A phenylalanine on a strand of the target lay where the antibody's heavy and light chains both reached it. The target was a translation elongation factor EFTu-like domain-containing protein from Nocardia, possibly a single domain of it, and the binder was an antibody Fv.

Target sequence: MTEVNFTVTDVFDIQTRDGLLVAGQLVSGEITAGDVLRNATTGKPVTVLGVEFHSSREPGRFTLIIDRRDHAHIQVGQHLEGPR

Starting design: VH: QVQLQESGAGLVKPSETLSLTCGVAGGSISGFTWSWIRQPPGKGLEWIGEIYADGSTNYNPSLKSRVTISVDTSKSQFSLKLSSVTAADTAVYYCARVLRLSESFVLFVYWGQGTLVTVSS VL: DIQMTQSPSILSASVGDRVTITCRASQSTNNPVAWYQQKPGKAPTLVIYDSTSVKSGVPSRFSGTESGTEFTLTISSLQPDDFATYYCQQYYNGVATFGQGTKLEIK

Folding the sequences together gives this model.
């Protein structure tokens, strides 16, 4: 199973949504709802609630819904990896 | 941070083709959707079109017959060609990176500084 | 497909005023709206996204609403830095559409 490598390009906290919207580039692996990824720099956990959006016209681009409690664990430009 | 810079001729004769290039620095050109937006002097913003990572395009229906947007990944550039120009095509031209968060949730967060193109004999 | 009609086209106001700019979509799409601020000689900058969410770094005096086809941008207590032109934007069926703009001027 190929390990996930995901580069964060944008983060939006929208109060009316079910979680944090995190847009980025999927470099490797597959992202599944319930995955607990980690910040490659800090090791802090990042829980994926689901994939909000993906288009075949932007094959590496994904919009994730992330557990809002992990907002402090994510910044633009950081990499997410895992799960183990 | 990604930085965008428009370049090209600032003066174009009527009936000729307007041609602009947007240089992309501080980030990858591959994998993103890119857009051109223009603004005639003293007027509002008009979206011209976009090119997706897969090379497919969407164009403003009012301009579609005259517009070509393309990407040159080796030069980290994308370009605009607008054929058969008239004085109505005089505008500041902006390039932008498209942030697509869903099918209908689309934003323009990263813009170039804009370049004026004047169509005049 | 979609027209975005802003009102008013020009809004004259004083520092400290509460101002509201309205954008109306020509048909209901349930799609979110973004608002951009543009100062002379500069590219637009995003201030509101998803109709009601204020972008990080934008002052809390900015707010947005949506109701049916009507979207608003409100500045609760106008500051000198807020005098600019404002555009709403929606994306529907492969086309991005901007409103015609509202120029917010000092009275």
């Amino acid at each position: 199973m190929t390990e996930v490598n995901f580069t964060v390009t944008d983060v939006f906290d929208i109060q009316t949504r079910d979680g944090l919207l995190v847009a980025g580039q999927l470099v490797s692996g597959e992202i599944t709802a319930g995955d607990v990824l980690r910040n490659a720099t800090t090791g802090k956990p990042v829980t994926v609630l689901g994939v909000e959006f993906h288009s075949s016209r932007e094959p590496g681009r994904f919009t994730l819904i992330i557990d809002r409690r992990d907002h402090a664990h994510i910044q633009v430009g950081q990499h997410l990896e895992g799960p183990r | 941070q990604v930085q965008l810079q428009e370049s090209g001729a600032g003066l174009v004769k009527p009936s000729e083709t307007l041609s602009l290039t947007c240089g992309v620095a501080g980030g990858s050109i591959s994998g993103f959707t890119w857009s051109w937006i223009r603004q005639p002097p003293g007027k509002g913003l008009e979206w011209i079109g976009e090119i997706y990572a897969d090379g497919s395009t969407n164009y403003n229906p009012s301009l579609k017959s005259r517009v070509t947007i393309s990407v040159d990944t080796s030069k980290s550039q994308f370009s605009l060609k607008l054929s058969s120009v008239t004085a109505a095509d005089t505008a500041v031209y902006y390039c932008a990176r498209v942030l697509r968060l869903s099918e209908s949730f689309v934003l323009f967060v990263y813009w170039g500084q804009g370049t004026l193109v004047t169509v005049s004999s | 497909d979609i027209q975005m009609t802003q009102s008013p086209s020009i809004l004259s106001a004083s520092v400290g005023d509460r101002v509201t700019i309205t954008c109306r979509a020509s048909q209901s799409t349930n799609n979110p709206v973004a608002w951009y601020q543009q100062k002379p000689g500069k590219a637009p900058t995003l201030v509101i996204y998803d109709s009601t969410s204020v972008k990080s770094g934008v002052p809390s005096r900015f707010s947005g609403t949506e109701s049916g086809t009507e979207f608003t941008l409100t500045i609760s207590s106008l500051q000198p830095d807020d005098f600019a032109t404002y555009y709403c934007q929606q994306y529907y069926n492969g086309v991005a559409t901007f409103g015609q703009g509202t120029k917010l001027e000092i009275k």

All structures and outcomes here were predicted by a model, and none was tested experimentally. Binder residues carry H: or L: for the heavy or light chain, and target residues have no prefix. Numbering runs sequentially along each chain rather than by an antibody scheme.

## Step 1: H:Y52N

H:Y52N shortened H:Tyr52, which lay against Arg57 from CDR-H2. Judged against the starting design, the swap conferred greatly diminished predicted binding and was dropped. The asparagine still reached Arg57, but H:Ser56 lost its hydrogen bond to that arginine and H:Asp54 its packing. The ring probably helped hold Arg57 in place.

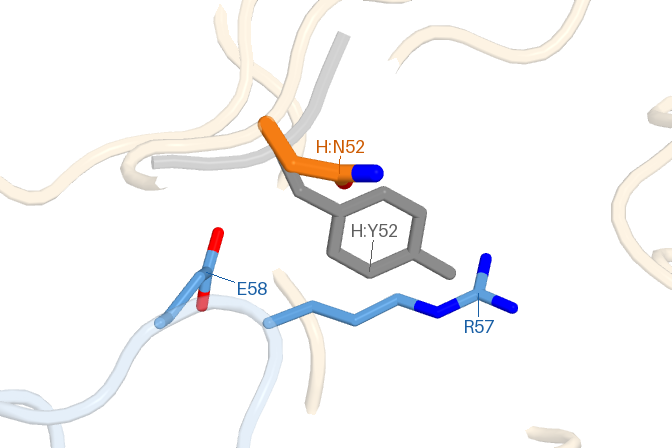
H:Y52N beside Arg57 and Glu58, with the old side chain gray, the new one orange and target residues blue. Here and below, any dashes link polar atoms that lie close in one sampled model; the description keeps to bonds found in a majority of the models.

## Step 2: H:Y52F and H:F105L

H:Y52F removed the hydroxyl from the ring beside Arg57, and H:F105L shrank a CDR-H3 residue touching Ile14 and Leu21. Under these swaps, modelled binding was better, and the pair became the current lead. H:Phe52 stayed against Arg57, while H:Leu105 only grazed Ile14. Hydrogen bonds appeared from H:Tyr110 to Asp10 and from L:Tyr49 to the Asp13 backbone. Neither swap could be credited alone, though the hydroxyl seemed dispensable.

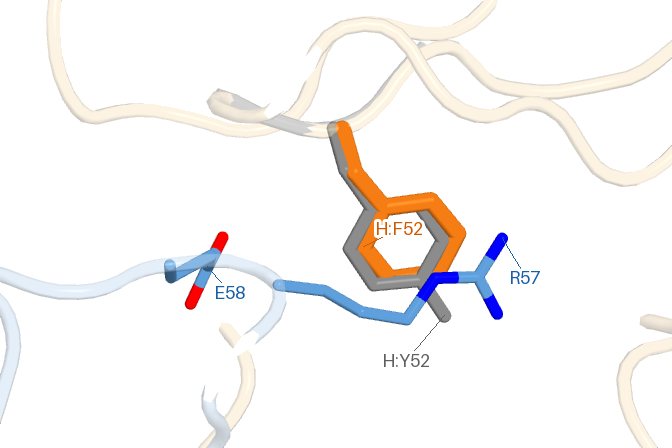
H:Y52F with Arg57 and Glu58.

## Step 3: L:Y49I

L:Y49I replaced the framework residue L:Tyr49, which touched Phe12 and Ile14 and hydrogen-bonded to the Asp13 backbone. Here the swap raised predicted binding and was kept. Isoleucine gave up the hydrogen bond but held both nonpolar contacts. L:Ser53 met Ile14, while H:Leu107 left Phe12. A compact, branched side chain may have fitted this greasy patch better.

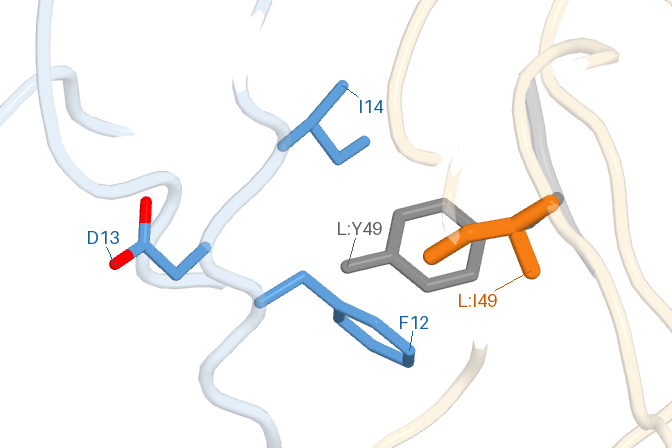
L:Y49I with Phe12, Asp13 and Ile14.

## Step 4: H:N58D

H:N58D put a charge on H:Asn58, a CDR-H2 residue hydrogen-bonded to Arg57. Versus the current lead, it was predicted to bind about equally well and was not kept. Aspartate formed a salt bridge with Arg57, whose benefit was perhaps offset by the cost of stripping water from the charges.

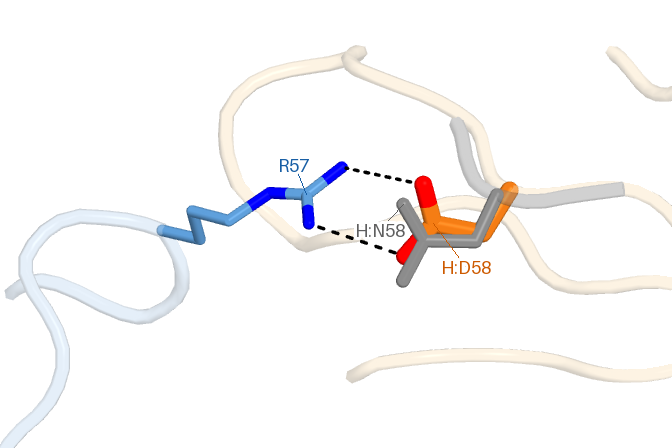
H:N58D with Arg57.

## Step 5: H:G31H

H:G31H added a side chain in CDR-H1, where H:Gly31 had only brushed Gln25, Glu58 and Arg61. The mutant was expected to bind much as the current lead did, so glycine stayed. Histidine hydrogen-bonded to Gln25 and leaned on Arg61, but these added contacts brought no clear gain.

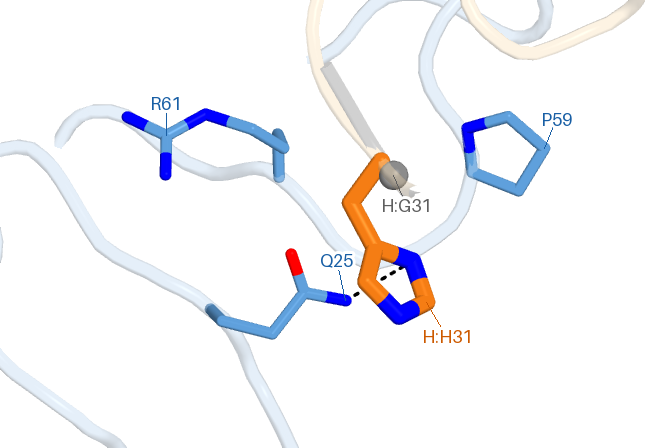
H:G31H with Gln25, Pro59 and Arg61.

## Step 6: H:S102G

H:S102G removed a CDR-H3 side chain that made only faint contact with Phe53. In this variant, the modelled interaction was greatly weakened, and the swap was dropped. Glycine skimmed Glu52 and Phe53. The H:Leu101 backbone lost its hydrogen bond to Thr63, H:Tyr110 its bond to Asp10, and L:Ile49 its contact with Ile14. Glycine's flexibility may have unsettled the loop, and a new salt bridge from H:Arg97 to Asp10 did not compensate.

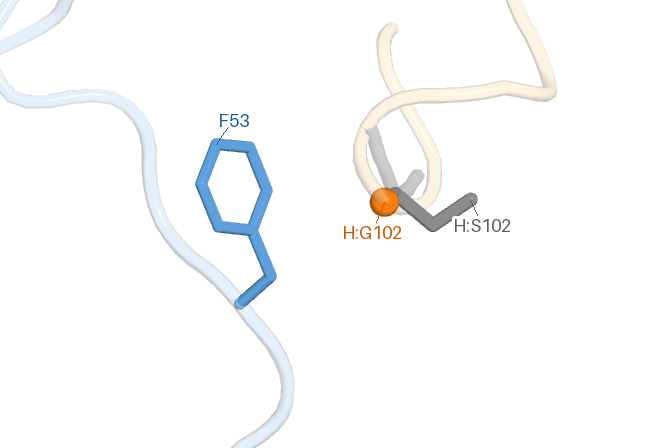
H:S102G with Phe53.

## Step 7: L:D50Q

L:D50Q neutralized L:Asp50 of CDR-L2, which touched Ile14 and formed a salt bridge with Arg17. Judged against the current lead, it conferred essentially no change in predicted binding and was set aside. Glutamine hydrogen-bonded to Thr16, and L:Thr52 reached Ile14 and the Gln15 backbone. The loop apparently traded one set of contacts for a comparable one.

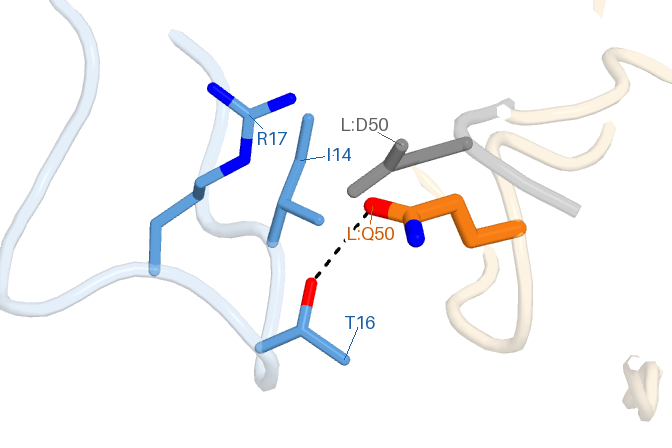
L:D50Q with Ile14, Thr16 and Arg17.

## Step 8: H:E103R

H:E103R reversed the charge of H:Glu103, which rested on Phe53 from CDR-H3. Under this swap, computed binding was largely unaffected, and glutamate stayed. Arginine made only glancing contact with Phe53, suggesting that neither the charge nor this packing mattered much.

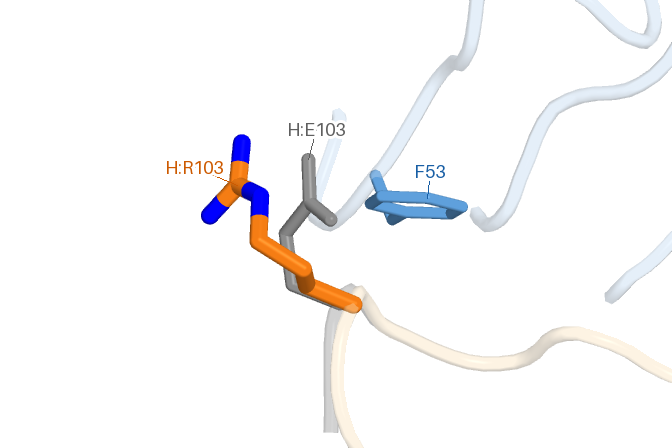
H:E103R with Phe53.

## Step 9: H:N58W and H:L99Y

H:N58W replaced a hydrogen-bond partner of Arg57, and H:L99Y enlarged H:Leu99, the CDR-H3 residue against Asp10 and Phe12. Here the pair sharply lowered predicted binding and was discarded. Both rings lay against their predecessors' partners, but the bonds from H:Leu101 to Thr63 and from H:Tyr110 to Asp10 vanished. Added bulk may have displaced CDR-H3, though the step did not separate the swaps.

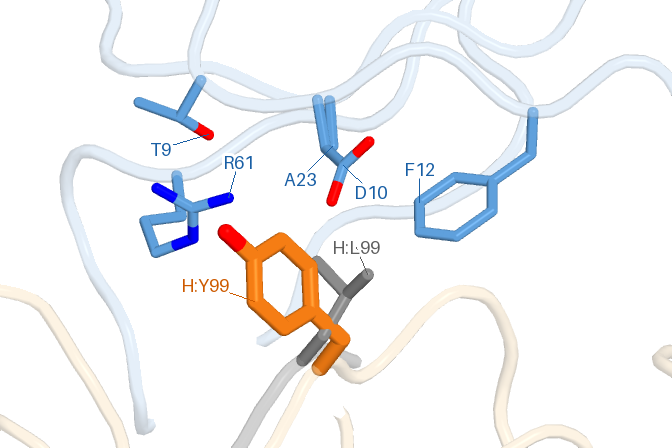
H:L99Y with Thr9, Asp10, Phe12, Ala23 and Arg61.

## Step 10: H:R100F

H:R100F made an aromatic of H:Arg100, a CDR-H3 residue lying against Glu58. Versus the current lead, it was predicted to bind better and was carried forward. The new ring settled on Phe53, its backbone hydrogen-bonded to Thr63, and H:Leu107 returned to Phe12. Ring-to-ring packing probably helped seat the loop against the target's strands.

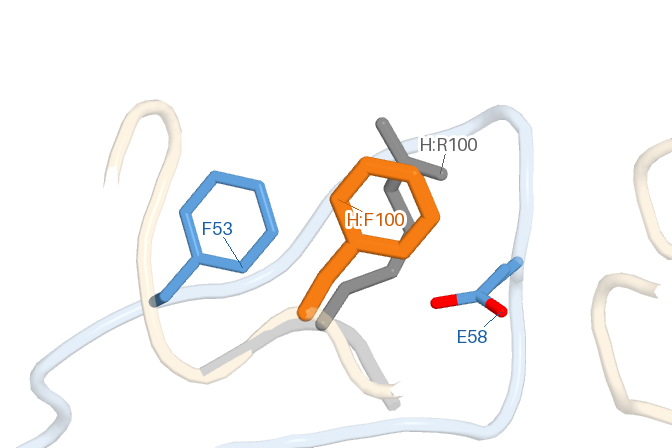
H:R100F with Phe53 and Glu58.

## Step 11: H:S56G and H:S102R

H:S56G removed a CDR-H2 hydroxyl bonded to Arg57, while H:S102R lengthened a residue just within reach of Glu52 and Phe53. The mutant was expected to bind far less avidly than the current lead, and both serines stayed. H:Arg102 formed a salt bridge with Glu52 but pressed close to the like-charged Arg17. Arg57 lost its hydrogen bonds from H:Ser56 and H:Asn58, though it gained a salt bridge with H:Asp54. Charge repulsion, the altered hold on Arg57, or both could have been responsible.

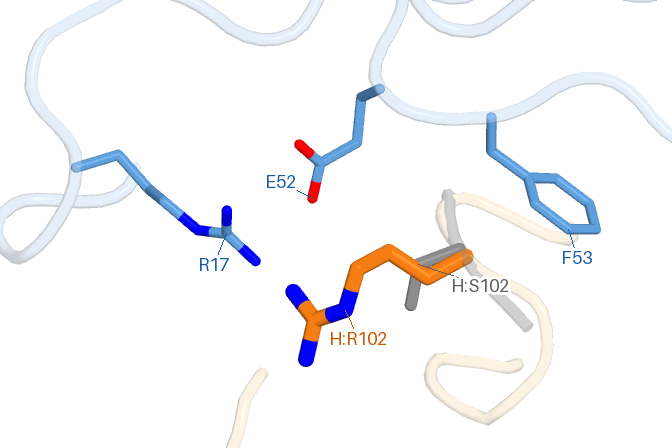
H:S102R with Arg17, Glu52 and Phe53.

## Step 12: H:A53Y and L:S53D

H:A53Y enlarged H:Ala53 of CDR-H2, which touched Glu58 and bonded backbone to backbone with Arg57. L:S53D added a charge to CDR-L2 beside Ile14. In this variant, the predicted interaction was much weakened, and neither swap was kept. The aspartate engaged Thr16 and Arg17, and the tyrosine spread over Arg57, Glu58 and Pro59. However, the backbone bonds between CDR-H2 and Arg57 were lost. The ring may have pried the loops apart, but it was never tested alone.

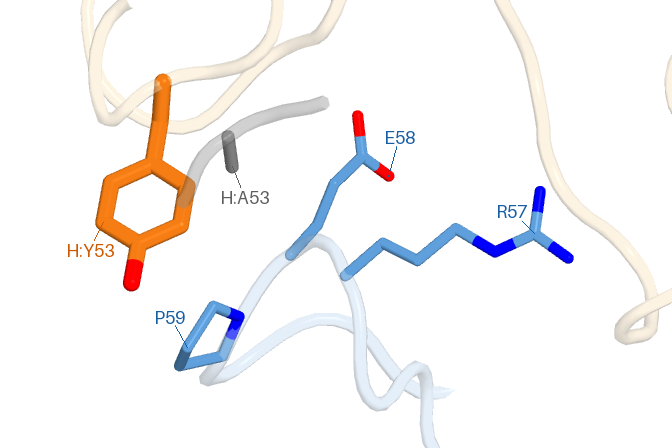
H:A53Y with Arg57, Glu58 and Pro59.

## Step 13: H:L99Y and H:S102D

H:L99Y again replaced the leucine on Asp10 and Phe12, now with H:S102D at the serine bordering Glu52 and Phe53. Judged against the current lead, the pair conferred much poorer modelled binding and was dropped. Tyrosine hydrogen-bonded to Asp10 but left Phe12. Aspartate paired with Arg17 but sat near the like-charged Glu52, and H:Leu101 lost its Thr63 bond. Either swap could have done the harm, since nonpolar packing was lost and a repulsion was introduced.

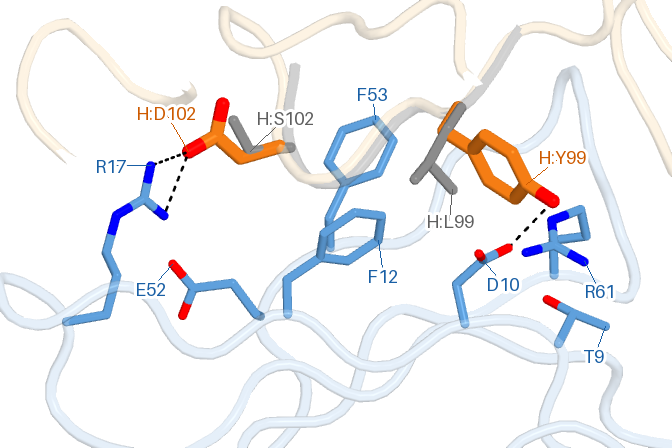
H:L99Y and H:S102D with Thr9, Asp10, Phe12, Arg17, Glu52, Phe53 and Arg61.

## Step 14: H:L107N

H:L107N put an amide in place of H:Leu107, a CDR-H3 contact of Phe12. Under this swap, predicted binding was worse, and leucine stayed. Asparagine found no lasting partner on the target, and H:Tyr110 lost its bond to Asp10. Although similar in size to leucine, the polar group was probably a poor match for the ring.

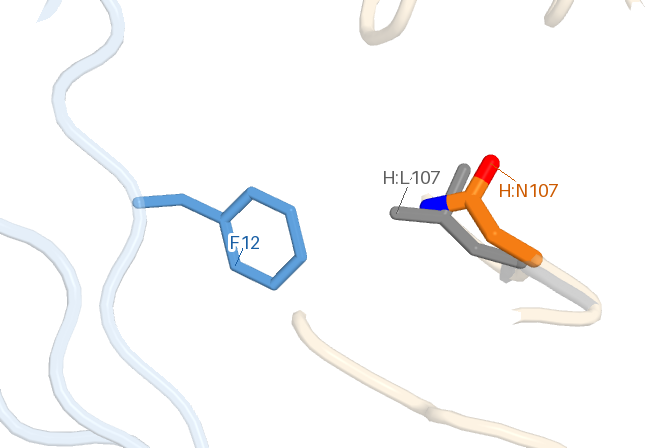
H:L107N with Phe12.

## Step 15: L:N30G

L:N30G trimmed L:Asn30 in CDR-L1, which had no persistent contact with the target. Here the swap kept computed binding roughly steady and was not adopted. Glycine made no such contact either, as expected for a position outside the interface.

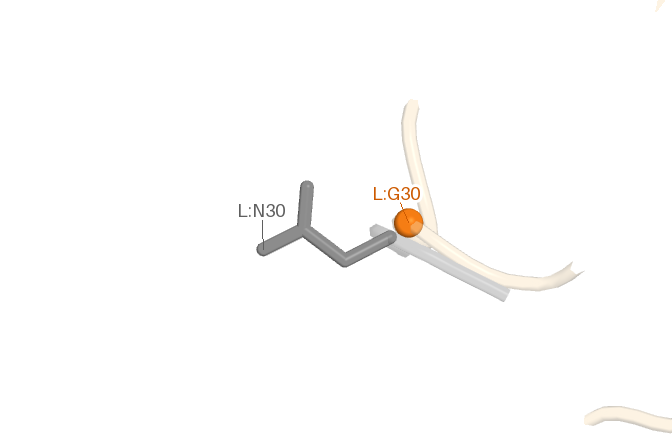
L:N30G, with no target residue near enough to draw.

## Step 16: H:F100I

H:F100I replaced H:Phe100, whose ring met Phe53 and whose backbone bonded to Thr63. Versus the current lead, it was predicted to bind worse and was dropped. Isoleucine touched Phe53 and Glu58, but neither it nor H:Leu101 bonded to Thr63. H:Leu107 also left Phe12, and H:Tyr110 lost its Asp10 bond. Seating the loop seemed to depend on the ring's shape as well as its nonpolar character.

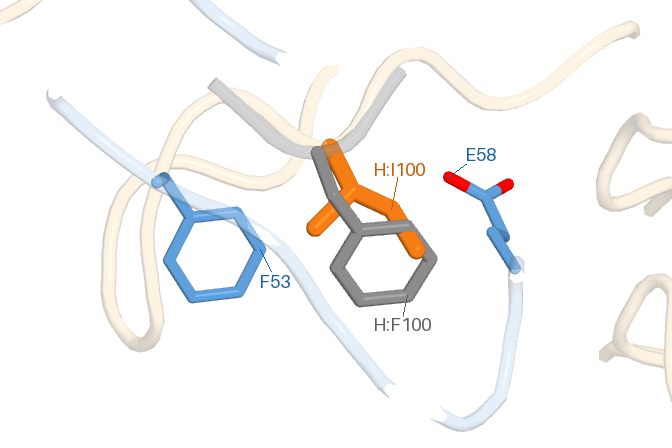
H:F100I with Phe53 and Glu58.

## Step 17: H:L99H

H:L99H put a polar ring where leucine lay against Asp10 and Phe12. The mutant was expected to bind far less avidly than the current lead and was discarded. Histidine scarcely reached either residue, and H:Leu101 gained contact with Leu21 but lost its Thr63 bond. Together with the tyrosine variants, this suggested that a rigid, polar ring fitted poorly in leucine's place.

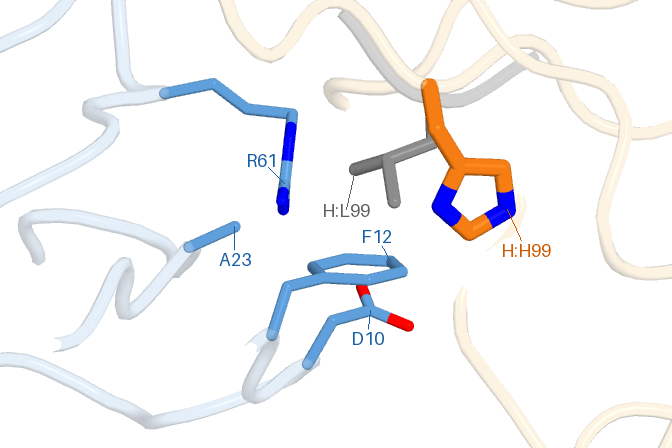
H:L99H with Asp10, Phe12, Ala23 and Arg61.

## The resulting design

The best design was that of step 10, carrying H:Y52F, H:R100F, H:F105L and L:Y49I. It was predicted to bind far better than the start, and its interface was modelled with confidence.

Final design: VH: QVQLQESGAGLVKPSETLSLTCGVAGGSISGFTWSWIRQPPGKGLEWIGEIFADGSTNYNPSLKSRVTISVDTSKSQFSLKLSSVTAADTAVYYCARVLFLSESLVLFVYWGQGTLVTVSS VL: DIQMTQSPSILSASVGDRVTITCRASQSTNNPVAWYQQKPGKAPTLVIIDSTSVKSGVPSRFSGTESGTEFTLTISSLQPDDFATYYCQQYYNGVATFGQGTKLEIK

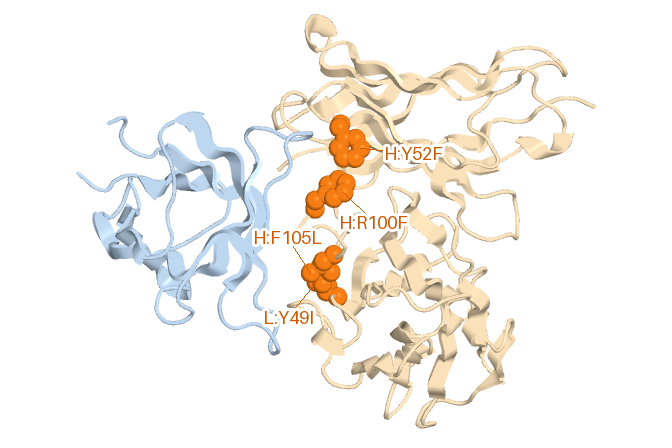
The whole final complex, with the target pale blue, the binder pale orange and the side chains that differ from the start as orange spheres.

The predictions favored nonpolar cover for Phe12, supplied by H:Leu99, H:Leu101, H:Leu107 and L:Ile49, the last also touching Ile14. They favored an aromatic H:Phe100 against Phe53, with the CDR-H3 backbone bonded to Thr63. Every variant that lost the H:Leu101 bond to Thr63 fared worse. Around Arg57, they favored a ring such as H:Phe52 and, less certainly, a small H:Ala53 and intact hydrogen bonds from the CDR-H2 backbone and H:Ser56.

They disfavored polar replacements for H:Leu99 or H:Leu107, and glycine in place of H:Ser102. A charge at that serine, between Arg17 and Glu52, also looked risky, though it was only tried alongside other swaps. New polar contacts from H:His31 or H:Asp58 brought no predicted gain, so the models favored well-fitted nonpolar side chains and preserved backbone bonds over added polar contacts.